How do you cover a patch of greasy side chains when its rim bristles with positive charge? That is the problem posed by this YdhG-like domain-containing protein. The target's W88, M92, L111 and F115 offer nonpolar surface, while its R49, K134 and K135 need water or polar partners.

Target sequence: MSYWFDVMARIKDDKYADQMAYLQENYGFSRAHANALVLYSRGNTTSKRFNTFADYLKPLDATKQMTMKAIFAAITAKFPKAELVIAWNQPMIKIDGRYVFGASAQKAHILIAPFNAEVIDDFRPRLADYKVNKKTIQVPVDWKVDKKLLTDLVAASARAGSSGLAR

Starting minibinder, 69 residues in three helices: MNFYEELERLNEERNRLYKVAKEKGREEAVEILNAAADAFGLAYFDDDEDAMLKFSREQLSIVKEKLNS

Co-folded model of the target and the binder:
Amino acid sequence: MSYWFDVMARIKDDKYADQMAYLQENYGFSRAHANALVLYSRGNTTSKRFNTFADYLKPLDATKQMTMKAIFAAITAKFPKAELVIAWNQPMIKIDGRYVFGASAQKAHILIAPFNAEVIDDFRPRLADYKVNKKTIQVPVDWKVDKKLLTDLVAASARAGSSGLAR
Amino acid sequence: MNFYEELERLNEERNRLYKVAKEKGREEAVEILNAAADAFGLAYFDDDEDAMLKFSREQLSIVKEKLNS
């Protein structure tokens, strides 16, 4: 495994698709084997699929479990119509049949996504303390959950209408 | 069709094929669809729009062929 740790270290900042292509094209990995190595290098202890939020949380450490629970609890408490489901093997919120919010626990942080890049742009003045990407916002694994920010993001995403996973 | 309309279309097709594969007990097709959804999610959180479309289209094409054979 030390050889593959060195290989993955060289591409650690690459996007998932580029890491996958690199392994398959340069080392002949099958898609399944490349995926397992990439996920392992990103801090996942398993490549198995989750059916429920509880299953998603189970392999995470206690801090990530607590923070992820607090994030989704704040949303479901504010939006009675919100459905917490697993989609893309990640926990997501559906309102009126559309995905309006999701979160992904990473090795060293949590990514939250209102599934709308314009919502992120509109909220930029409130996001100064966070690393903000085009579609996601990075929060600490032990984030003191800002319930007002979360529920305002979800409300804005829901108002964006039928575009769903729109930018 | 814009990027988000295409994403919505692909997601709806994935969900439809998933239901069909589950109802028919086609485990290989279910695994391919799950892998496609998972890869799509990883591309999304990497901010990689081209990969989002690529993974979705490739896996759906493969599964359609398997379900028709």

Every structure and binding effect here is computed, not measured. Each trial mutates the incumbent, the best binder so far, which stays in place unless a variant beats it.

## Trial 1: positions 8, 39 and 44

We start with E to V at position 8, A to V at 39 and Y to F at 44. E8 and A39 only graze the target, while Y44 rests against its W88, F115 and K135. The thing to know about this trio is that it leaves the predicted interaction about the same. The binder shifts, bringing V8 to target Y99 and F115, V39 to target L39, and F44 to target M92, A113 and F115.

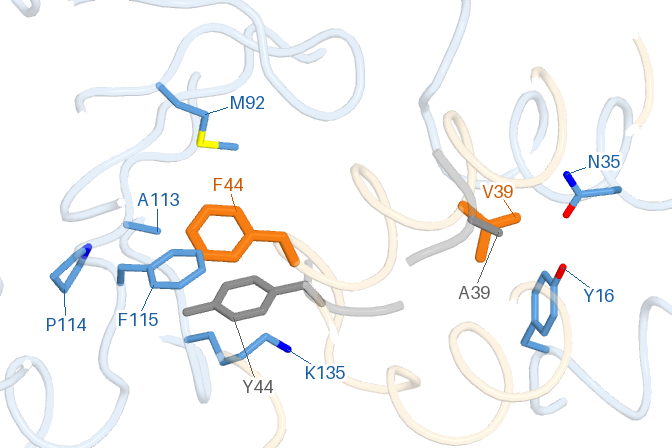
Y to F at 44 and A to V at 39 (old side chains gray, new orange), with target Y16, M92 and F115 in blue. Dashes in these pictures mark polar contacts in a single prediction; the text follows the consensus of the predictions, so the two can differ.

## Trial 2: positions 38, 46 and 47

Next come D to V at position 38, D to L at 46 and D to Y at 47. D38 and D46 form salt bridges with target R49 and R42, respectively; D47 makes little contact. Should all three be made, predicted recognition will deteriorate sharply. No reliable pose emerges. Removing three acids near a basic surface may be the cause.

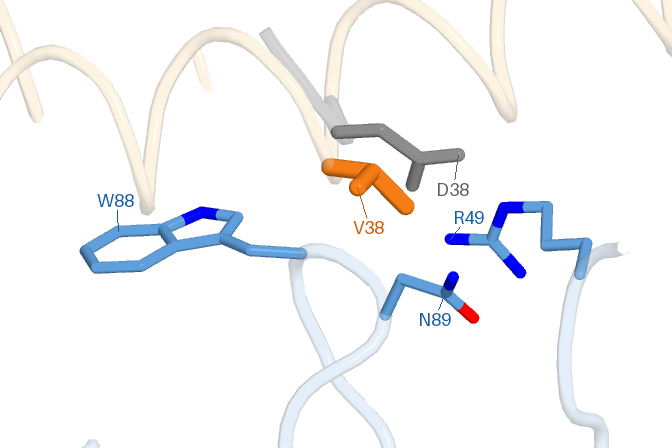
D to V at 38, overlaid on the incumbent's pose, with target R49, W88 and N89.

## Trial 3: position 4

Y to W at position 4 enlarges a first-helix ring that skims target K135, S163 and A166. The change decreases the binder's predicted affinity. Its placement becomes uncertain, which such faint contacts do not explain.

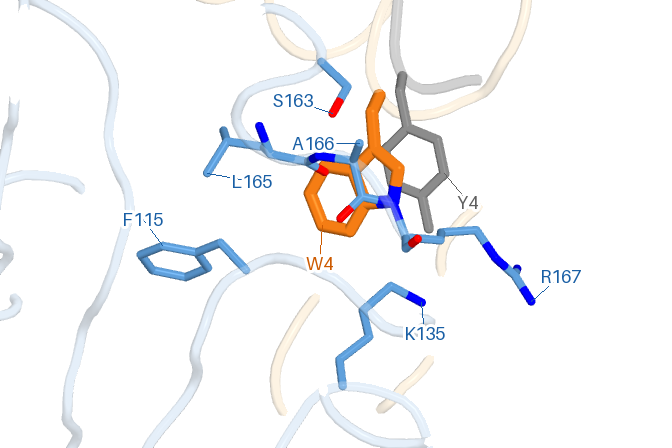
Y to W at 4, overlaid on the incumbent's pose, with target F115, K135 and A166.

## Trial 4: position 34

N to Q at position 34 lengthens a second-helix amide lying against target R49. Modelled affinity falls below the incumbent's. There is no dependable pose, but the extra methylene may fit poorly beside the arginine.

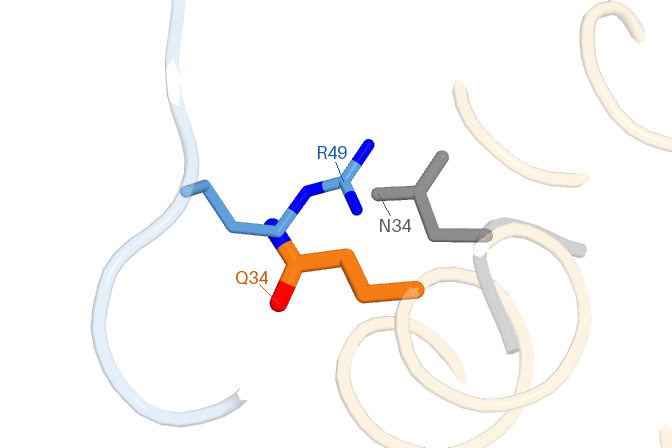
N to Q at 34, with target R49.

## Trial 5: position 41

G to A at position 41 adds a methyl where the second helix brushes target W88. This mutation greatly weakens the predicted interaction. The docking is unresolved; perhaps this arrangement of the interface leaves little room beside the tryptophan.

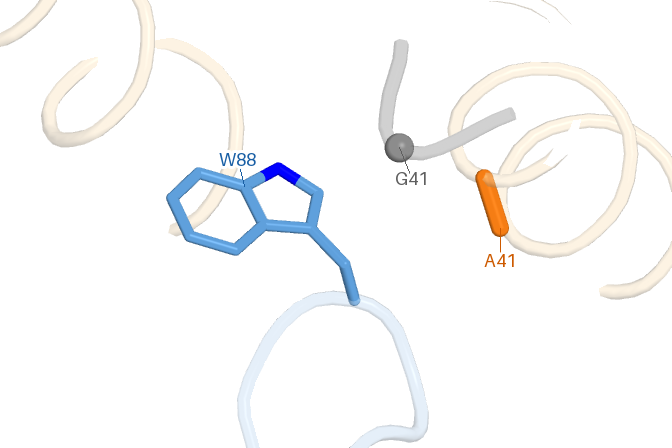
G to A at 41, with target W88.

## Trial 6: position 55

F to H at position 55 alters a third-helix ring resting on target Y16 and A17. Make this swap, and recognition is expected to deteriorate. No clear pose results. Smaller and more polar, histidine probably covers that patch less well.

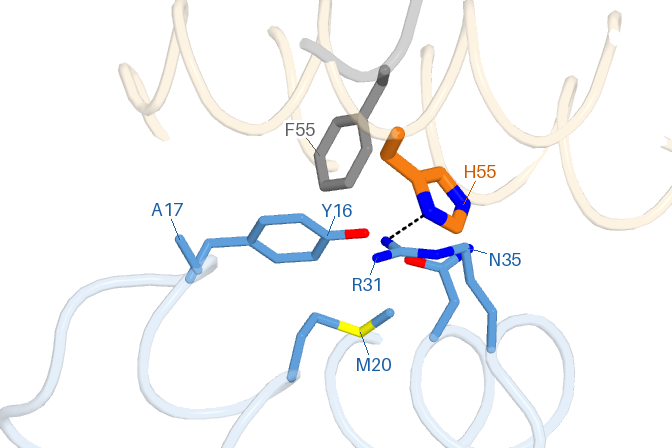
F to H at 55, with target Y16, A17 and M20.

## Trial 7: position 49

E to Y at position 49 replaces an acid paired with both K134 and K135 of the target. The change cuts the binder's computed affinity steeply. The pose is uncertain, and a likely cause is that neutral tyrosine cannot replace either salt bridge.

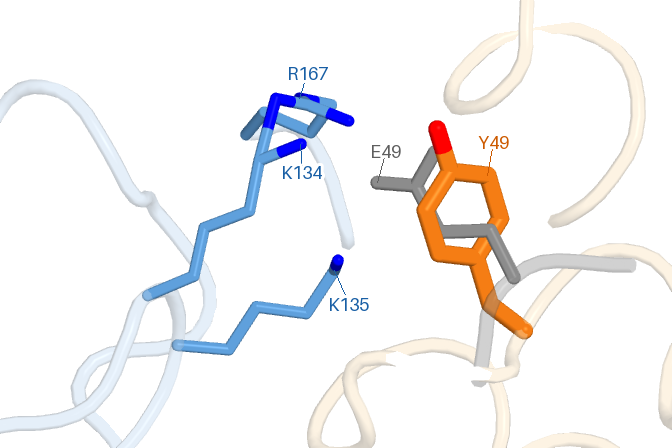
E to Y at 49, overlaid on the incumbent's pose, with target K134 and K135.

## Trial 8: position 8

E to V at position 8 now comes alone, where E8 grazes target R98, S163 and G164. Predicted affinity lands far below the incumbent's, with no trustworthy pose. Trial 1 tolerated the same valine, so its effect seems to depend on its companions.

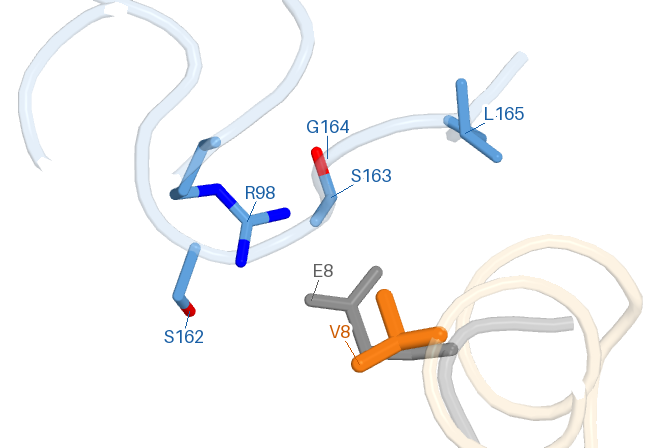
E to V at 8, overlaid on the incumbent's pose, with target R98, S163 and G164.

## Trial 9: position 46

D to N at position 46 neutralizes a loop residue. On the target, D46 touches K15, hydrogen-bonds to the Y16 backbone and pairs with R42. The thing to know is that the modelled interaction becomes much weaker. The binder finds no settled placement, possibly because asparagine gives up the salt bridge while keeping the bulk.

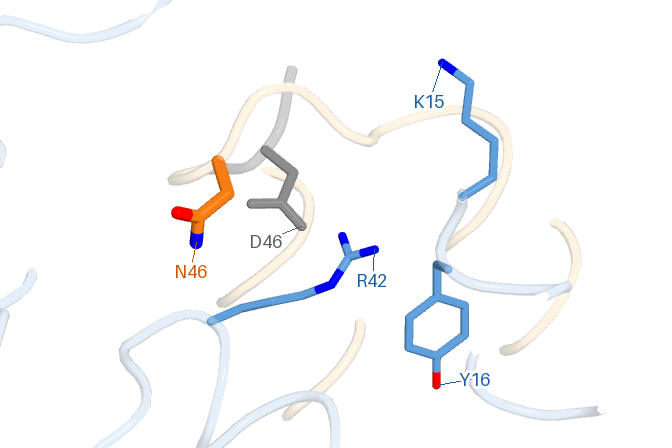
D to N at 46, with target K15, Y16 and R42.

## Trial 10: position 46 again

D to G at position 46 removes the side chain that meets target K15, Y16 and R42. With this mutation, predicted recognition improves greatly, and the variant becomes the incumbent. The binder repositions, and the G46 backbone hydrogen-bonds to target K135. Evidently the salt bridge is dispensable: glycine's small size and backbone freedom may allow a fit that asparagine cannot reach.

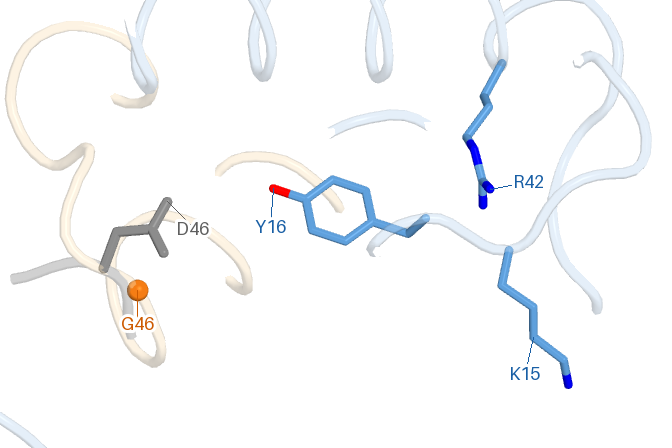
D to G at 46, with target K15, Y16 and R42.

## Trial 11: position 41

G to T at position 41 puts a branched side chain where glycine hardly meets target W88. The binder's predicted affinity drops sharply. T41 hydrogen-bonds to the target's W88 backbone and touches its Q90, but the pose moves. Accommodating threonine may cost more than those contacts repay.

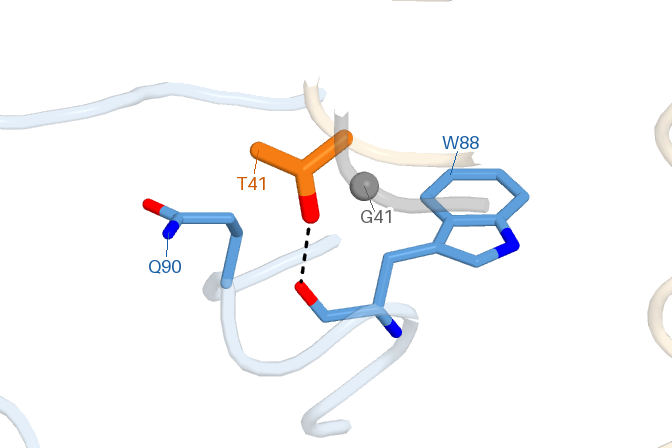
G to T at 41, with target W88 and Q90.

## Trial 12: position 11

N to E at position 11 replaces a first-helix amide that hydrogen-bonds to target W88 and Y99. Computed affinity roughly matches the incumbent's, so N11 stays. Glutamate keeps both bonds, suggesting that the charge adds little.

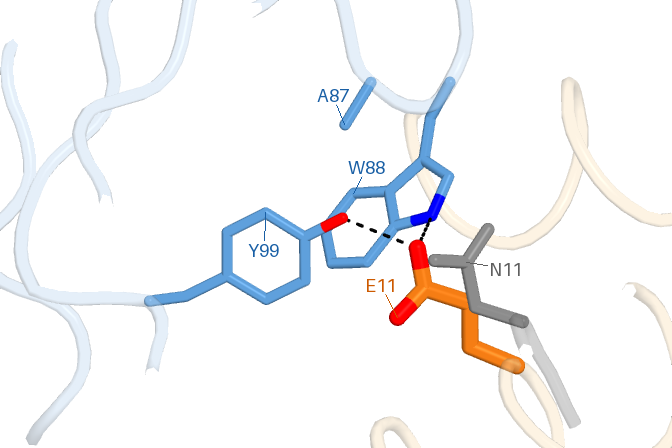
N to E at 11, with target A87, W88 and Y99.

## Trial 13: positions 4, 38 and 40

This trial combines Y to H at position 4, D to P at 38 and F to I at 40. Y4 lies along target F115, N116, A117 and K135, D38 pairs with target R49, and F40 leans on target W88. Together the mutations severely weaken the predicted interaction, leaving no credible pose. Proline could disrupt the second helix, but the blame cannot be separated.

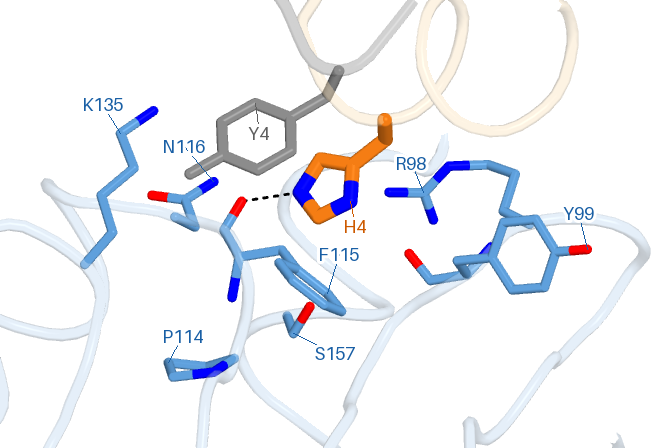
Y to H at 4, with target F115, N116 and K135.

## Trial 14: position 37

A to I at position 37 enlarges a side chain tucked against target W88. Should it be made, modelled recognition will deteriorate badly. The pose is unresolved; isoleucine probably overfills a space suited to a methyl.

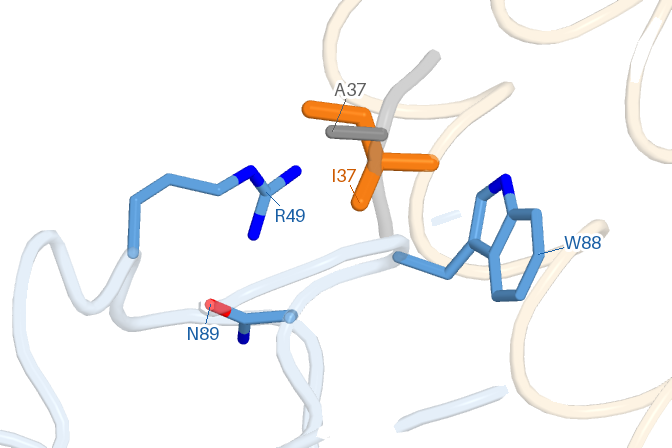
A to I at 37, with target R49, W88 and N89.

## Trial 15: positions 8, 37 and 44

Here E to V at position 8 joins A to P at 37 and Y to F at 44. E8 touches target F115, and A37 target W88. Y44 sits among the target's W88, M92 and F115, hydrogen-bonding to its backbone at G102 and A113. The combination decreases predicted affinity.

In a shifted pose, F44 moves to target R42 and G43, while binder F40 takes over target M92 and A113. Losing the tyrosine hydroxyl could release an anchor, or proline could distort the helix.

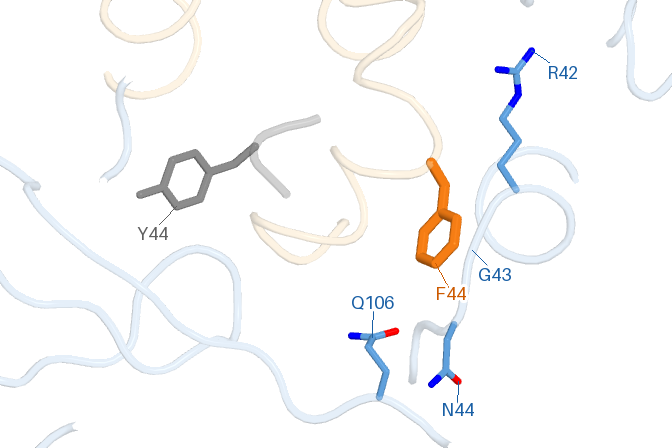
Y to F at 44, with the old binder overlaid on the new pose near target R42 and G43.

## Trial 16: position 11

N to Y at position 11 puts a ring in place of the amide bonded to target W88 and Y99. Predicted affinity rises, making this variant the incumbent. Y11 lies against target A87 and W88 and hydrogen-bonds to the latter's backbone. It likely helps by covering more nonpolar surface while still supplying a polar bond.

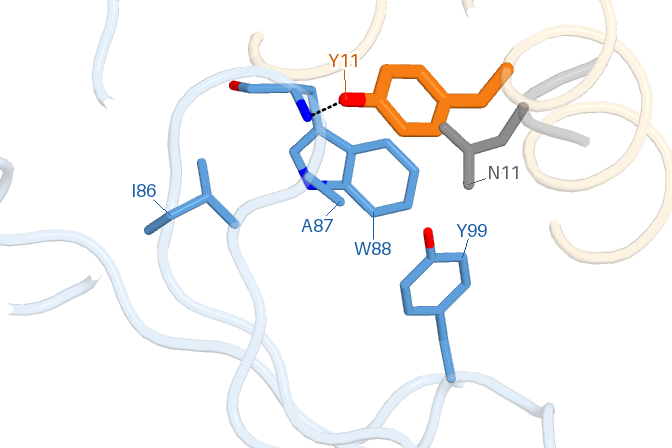
N to Y at 11, with target A87, W88 and Y99.

## Trial 17: position 39

A to V at position 39 changes a residue with no consistent target contact. The thing to know about this mutation is that it weakens the computed interaction. V39 only brushes target Y16, N35 and L39, perhaps too little to offset valine's poorer fit in a helix.

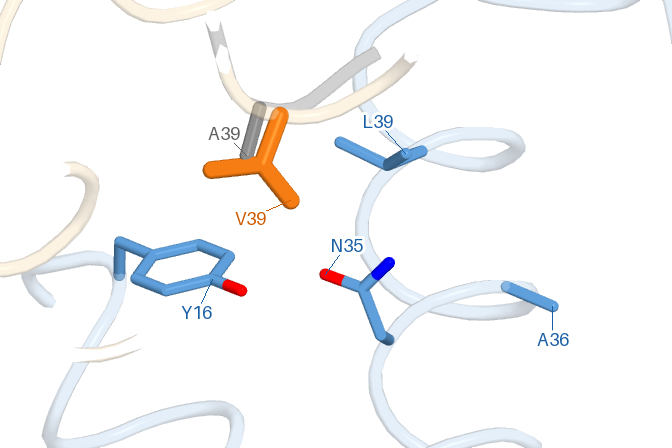
A to V at 39, with target Y16, N35 and L39.

## Trial 18: positions 8, 40 and 41

E to V at position 8 comes with F to Q at 40 and G to A at 41. E8 now pairs with target R98 and touches target Y99; F40 rests on target W88, which G41 grazes. With all three made, predicted recognition improves, and the variant becomes the incumbent.

The pose shifts: V8 meets target Y99 and F115, Q40 hydrogen-bonds to target W88, and A41 scarcely reaches that ring. V8 and A41 each hurt alone in the starting design, so Q40 or the mutations already adopted may accommodate them. No variant isolates the credit.

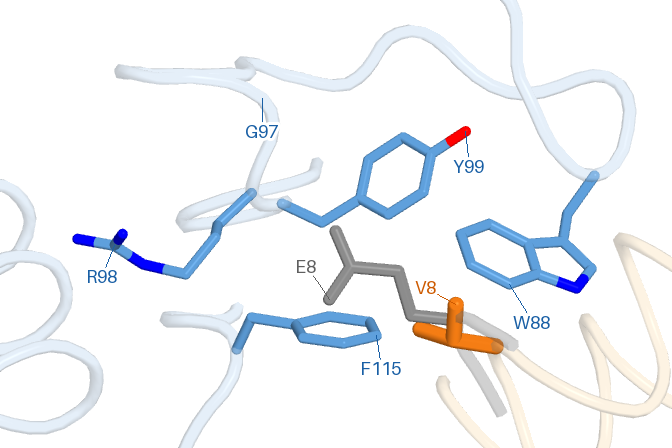
E to V at 8, with target R98, Y99 and F115.

## What this target wants

The best design carries V8, Y11, Q40, A41 and G46, and is predicted to bind far better than the start.

Its sequence: MNFYEELVRLYEERNRLYKVAKEKGREEAVEILNAAADAQALAYFGDDEDAMLKFSREQLSIVKEKLNS

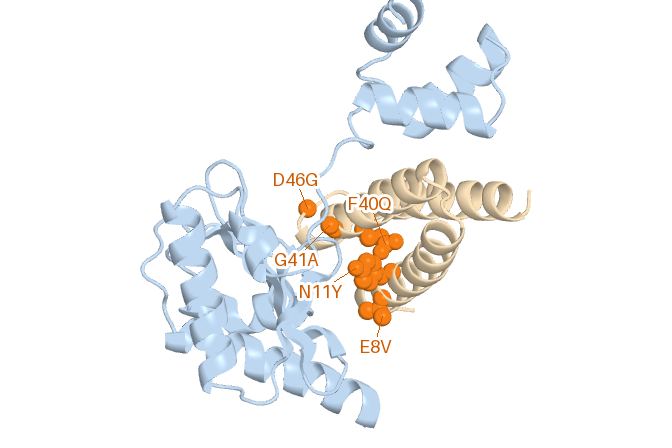
The final complex, with the target pale blue, the binder pale orange and side chains that differ from the start as orange spheres.

The predictions favor aromatic binder residues over the nonpolar center: Y4 on target F115, Y11 on target W88, F45 on the strands around target A103 and L111, and Y44 beside target M92, hydrogen-bonded to the nearby backbone. Farther out, they prefer phenylalanine to histidine at 55, against target Y16.

At the rim they favor acids, with binder D38 facing target R49, E49 facing target K134 and K135, and the untested E58 and E65 facing target R31. Loop position 46 is an exception, where glycine does best.

The models also favor keeping 37, 39 and 41 small, and asparagine over glutamine at 34. They argue against branched side chains at those small positions, against losing E49 and, less certainly, against proline in the second helix. V8, Q40 and A41 are favored as a set, in a binder that already has G46 and Y11.